Fitting a helical minibinder to TolB

The patch of TolB that this binder covers is made mostly of loops, with a few strand residues among them. It offers prolines, tryptophans and aliphatic side chains, mixed with polar groups and exposed backbone. TolB is a periplasmic protein of the bacterial Tol-Pal system.

The target sequence: MIDTSPRWNPKTGKQLAFISDRTGSPQVYIMDDDGTNVQRVLNEGGQADSPAWSPDGQFIAYTWRPAGASSSDVYIMDIATKQILQLTRGNGSNEAPAWAPDSRHITFQSNRTGRWEVWIMNIDGSSEIQVSKGGGRSPSWSK

The starting binder, 92 residues long: QRLRSAYSEEDREAIEEAFEAFEEAALEVIENPDASDEAFAEFFDSNVELFMVLFDVLENNENFDEEFFLEKLDALIEYSDEGFRAWRRRRQ

The binder meets TolB through its second and third helices. Each mutant is compared with the parent, meaning the best design so far. All structures and changes in binding here are computed predictions, not measurements.

Does the L70→E mutant bind TolB less well than the parent? Yes, it is predicted to. The leucine, on helix 3, rests against TolB's S132, and with glutamate the binder has no reliably modelled position. The cost of partly burying a charge may be the reason.

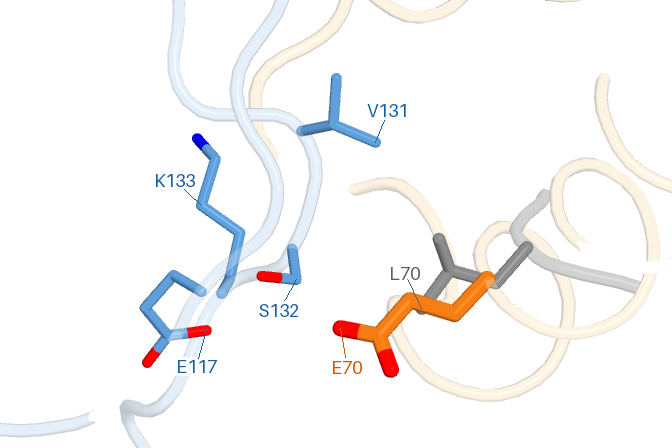
L70→E near TolB's V131, S132 and K133, with the old side chain gray, the new one orange and target residues blue. Here and below, any dashes link polar atoms that lie close in one sampled model; a bond that most other predictions lack is treated as absent in the text.

Would F84→Y tighten or loosen the grip on TolB? Tighten it, by prediction, and this becomes the parent. On helix 3, phenylalanine touches TolB's P10 and P55, while tyrosine keeps only P10. The contacts do not explain the gain.

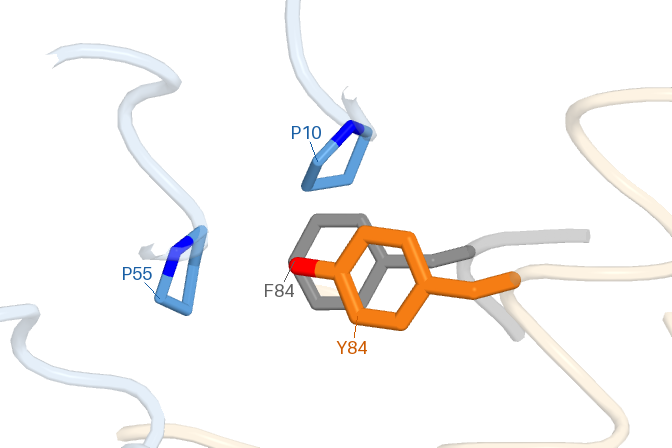
F84→Y beside TolB's P10 and P55.

Can the F51→H mutant out-bind the parent? No, it is expected to fall far short. From helix 2, F51 nestles among TolB's A100, P101, D102, H105 and I120. Histidine leaves the binder's placement uncertain, probably because a smaller, polar ring suits this pocket poorly.

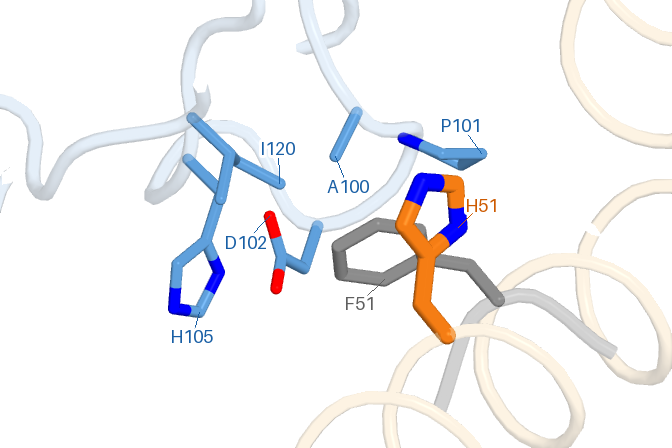
F51→H among TolB's A100, P101, D102, H105 and I120.

What's the verdict on F64→R + E66→R + L70→F? Unfavourable, with weaker predicted binding. Loop residue 64 loses its faint touch on TolB's V131, and the binder's F69 also leaves that valine. On helix 3, residue 66 shifts its hydrogen bond from the target backbone at K133 to Q130, while F70 reaches TolB's V118. No single substitution can be blamed.

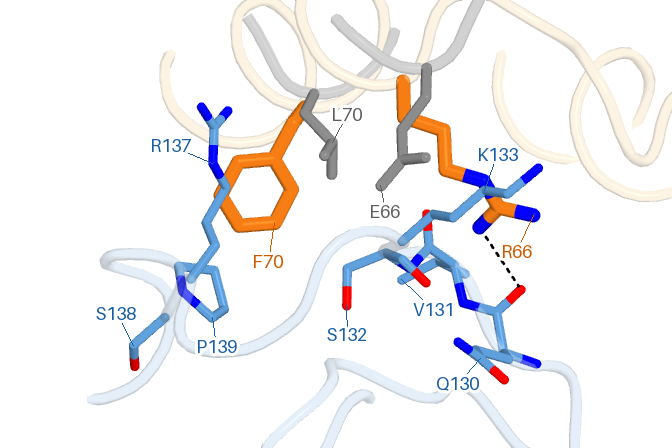
E66→R + L70→F near TolB's Q130, V131, S132 and K133.

Does the D74→F mutant bind less well than the parent? No, it is predicted to bind better, and it is kept. The aspartate on helix 3 only grazes TolB's P139 and S140, whereas phenylalanine lies against the target's V118 and S138. The ring plausibly buries surface that a short acid cannot.

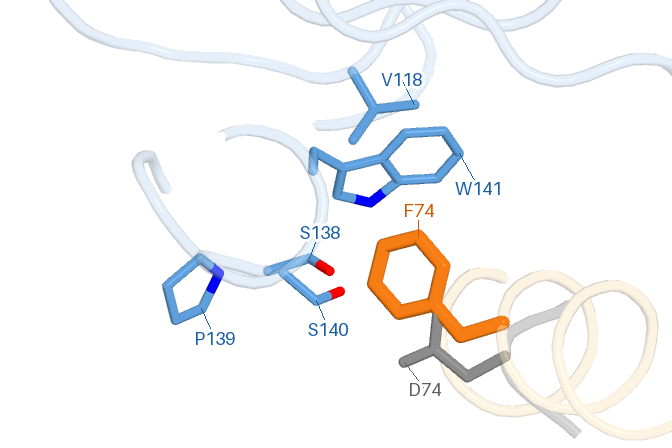
D74→F with TolB's V118, S138, P139 and S140.

Would N47→A tighten or loosen the grip? Tighten it, according to the prediction, so alanine stays. Both side chains contact TolB's P101 from helix 2. A methyl group may simply fit against the nonpolar proline better than an amide does. The binder's Y84 also picks up TolB's P55.

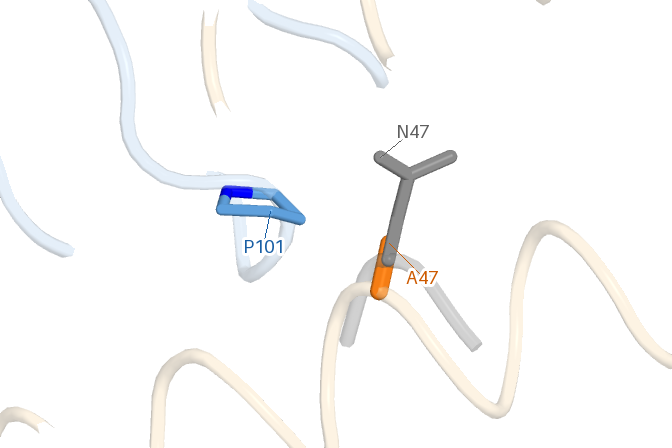
N47→A beside TolB's P101.

Can A47→F out-bind this new parent? No, its computed binding is far weaker. Alanine sits against TolB's P101, but phenylalanine yields no dependable bound arrangement. Taken with the asparagine result, this suggests there is little room here.

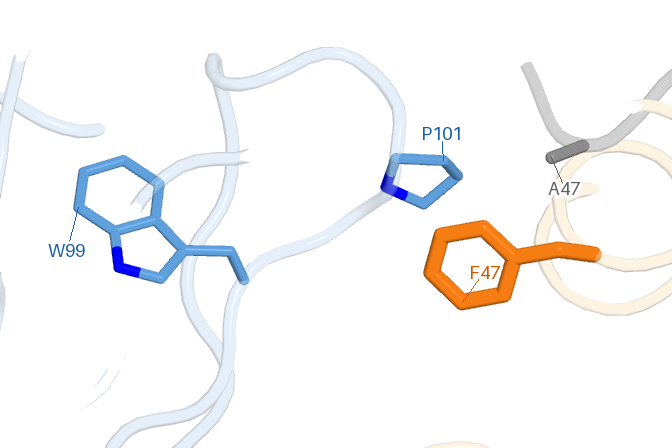
A47→F near TolB's W99 and P101.

What's the verdict on F51→Y + F74→H? Very unfavourable, with much weaker binding expected. In the parent, F51 fills its pocket and F74 leans on TolB's V118, while the mutant cannot be placed with confidence. Both rings become more polar, and this mutant cannot separate their effects.

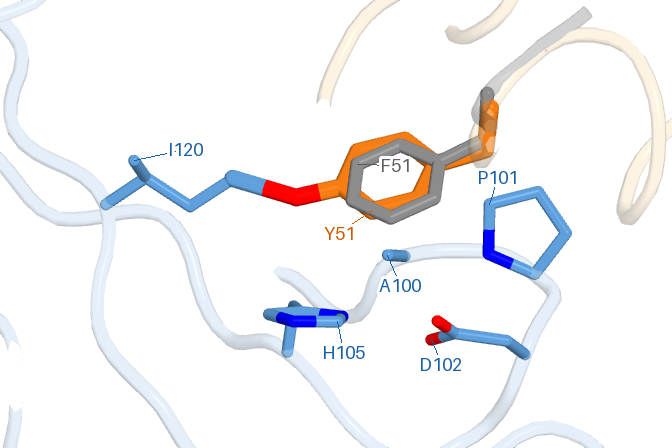
F51→Y among TolB's A100, P101, D102, H105 and I120.

Does I77→R + E82→A bind less well than the parent? No, modelled binding improves, and both helix 3 substitutions carry forward. Arginine keeps isoleucine's contact with TolB's W141 and adds the target's A98, while residue 82 has no lasting contact in either form. Arginine often pairs well with a tryptophan ring, though its share of the gain is not isolated.

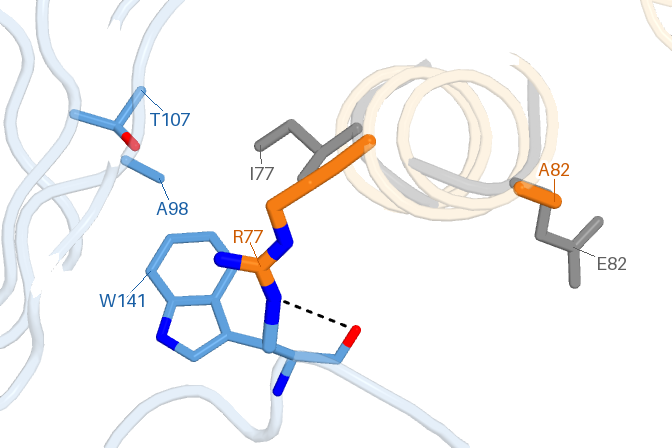
I77→R + E82→A with TolB's A98, T107 and W141.

Would L58→F tighten or loosen the grip? Loosen it, the prediction says. Either side chain reaches TolB's I129 and V131 from helix 2. The binder's L70 gains contact with that valine, but its F55 loses the isoleucine, hinting that the bulkier ring disturbs neighbouring packing.

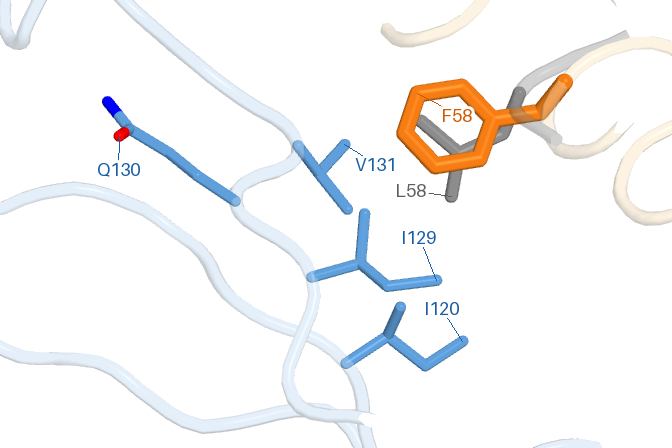
L58→F beside TolB's I129 and V131.

Can the E66→I mutant out-bind the parent? No, it is predicted to fall well short. Although glutamate lies near the like charge of TolB's E117, it hydrogen bonds to the target backbone at K133 and G134. Isoleucine touches TolB's V131 and S132, but its side chain cannot make those bonds. Losing them apparently outweighs any relief from repulsion.

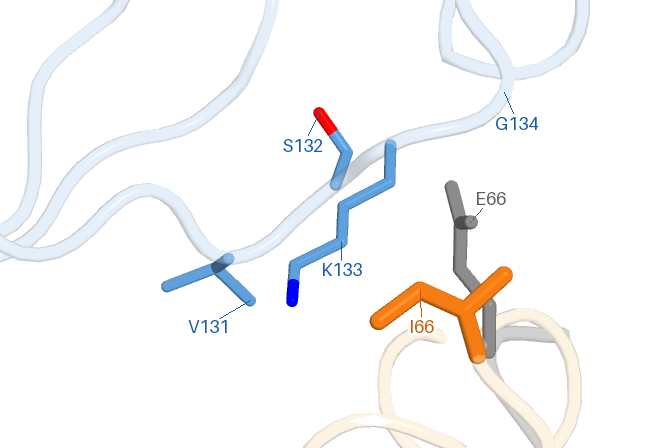
E66→I with TolB's V131, S132, K133 and G134.

What's the verdict on F51→Y alone? Strongly unfavourable: computed binding is far weaker. Tyrosine retains the pocket contacts and even adds a hydrogen bond to TolB's H105, so the contacts do not account for the loss. Perhaps the hydroxyl costs more to bury than its bond repays.

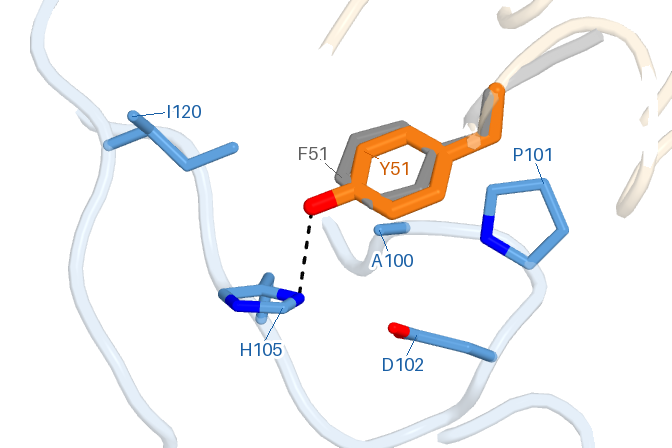
F51→Y with TolB's P101, D102, H105 and I120.

Does F64→W + F69→I + R85→E bind less well than the parent? No, it is expected to bind better, and it becomes the parent. Where phenylalanine only brushes TolB's V131, W64 settles against it and hydrogen bonds to its backbone. On helix 3, residue 69 eases off that valine, and residue 85 goes from no stable contact to grazing TolB's W8. Elsewhere, the binder's E62 forms a backbone hydrogen bond with TolB's K133, and its L70 and R91 meet the target's V118 and T12, respectively. The credit belongs to the three substitutions together.

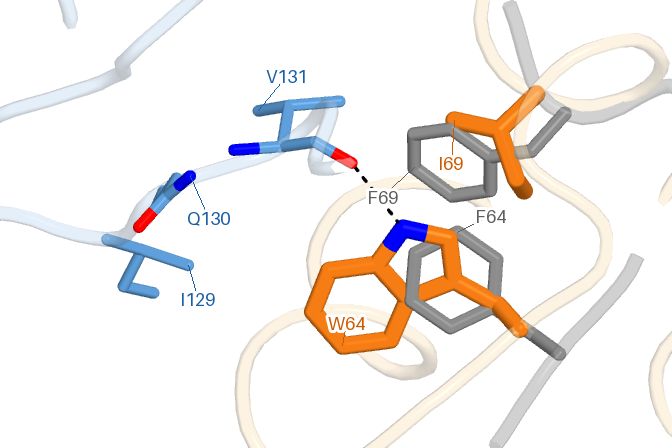
F64→W + F69→I near TolB's I129, Q130 and V131.

Would E62→K + E66→K + F74→L tighten or loosen the grip? Loosen it, as modelled. Binder residues 62 and 66 both lose their hydrogen bonds to TolB's K133, and K66 also gives up the target's G134, bonding to the backbone of its Q130 instead. Residue 74 moves from TolB's S140 to W141, and the binder's L58 and W64 let go of TolB's V131. This resembles the shift seen with arginine at 66, though again several changes coincide.

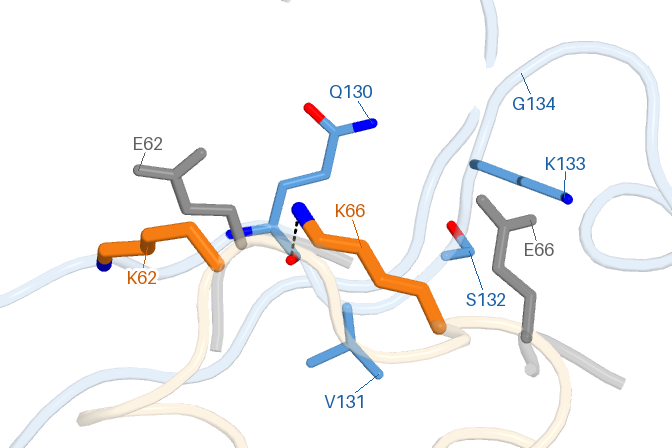
E62→K + E66→K along TolB's Q130 to G134.

Can the Y84→I mutant out-bind the parent? No, its predicted binding falls short. Both residues touch TolB's P10. Farther off, the binder's R77 gains a hydrogen bond to the backbone of TolB's S140, while its E62 loses the bond to TolB's K133. A flat ring may cover proline better than a branched chain does.

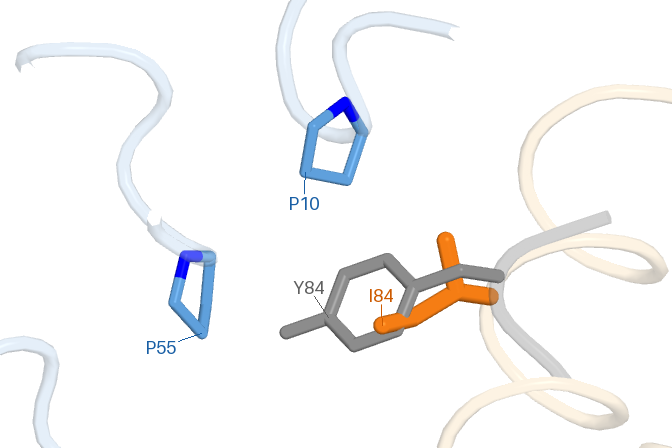
Y84→I beside TolB's P10 and P55.

What's the verdict on N63→D? Neutral: expected binding is about the same, and the parent stays. This loop position makes no persistent contact with either side chain. The binder's R91 trades its hold on TolB's T12 for a hydrogen bond to the target backbone at P10.

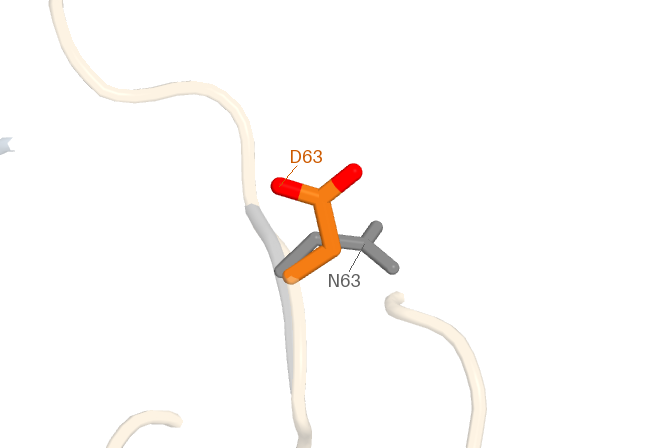
N63→D, with no target residue close enough to draw.

The best design overall carries N47→A + F64→W + F69→I + D74→F + I77→R + E82→A + F84→Y + R85→E. It is predicted to bind far better than the starting binder, with a confidently modelled interface.

Its sequence: QRLRSAYSEEDREAIEEAFEAFEEAALEVIENPDASDEAFAEFFDSAVELFMVLFDVLENNENWDEEFILEKLFALREYSDAGYEAWRRRRQ

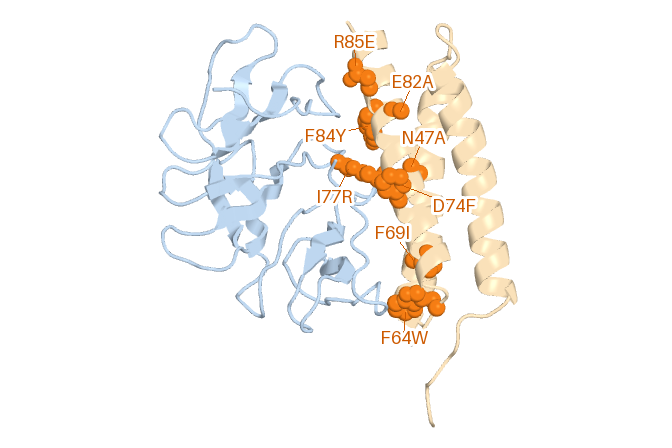
The final complex, with TolB pale blue, the binder pale orange and side chains that differ from the start as orange spheres.

So what does TolB want from a binder? On helix 2, the predictions favour closely fitted nonpolar side chains: phenylalanine at 51 in the pocket around TolB's P101, H105 and I120, a small alanine at 47, and leucine at 58, with the binder's F55 packed between 51 and 58. On helix 3, they favour glutamate at 66 to bond with the target backbone at K133 and G134, phenylalanine over aspartate at 74, and tyrosine at 84 against TolB's P10. Tryptophan at 64 on TolB's V131 and arginine at 77 on its W141 also look useful, though each arrives alongside other substitutions.

The predictions argue most strongly against polar rings at 51, a bulky ring at 47 and trading the hydrogen bonds at 66 for hydrophobic contact. They also discourage phenylalanine at 58, glutamate at 70 and isoleucine at 84.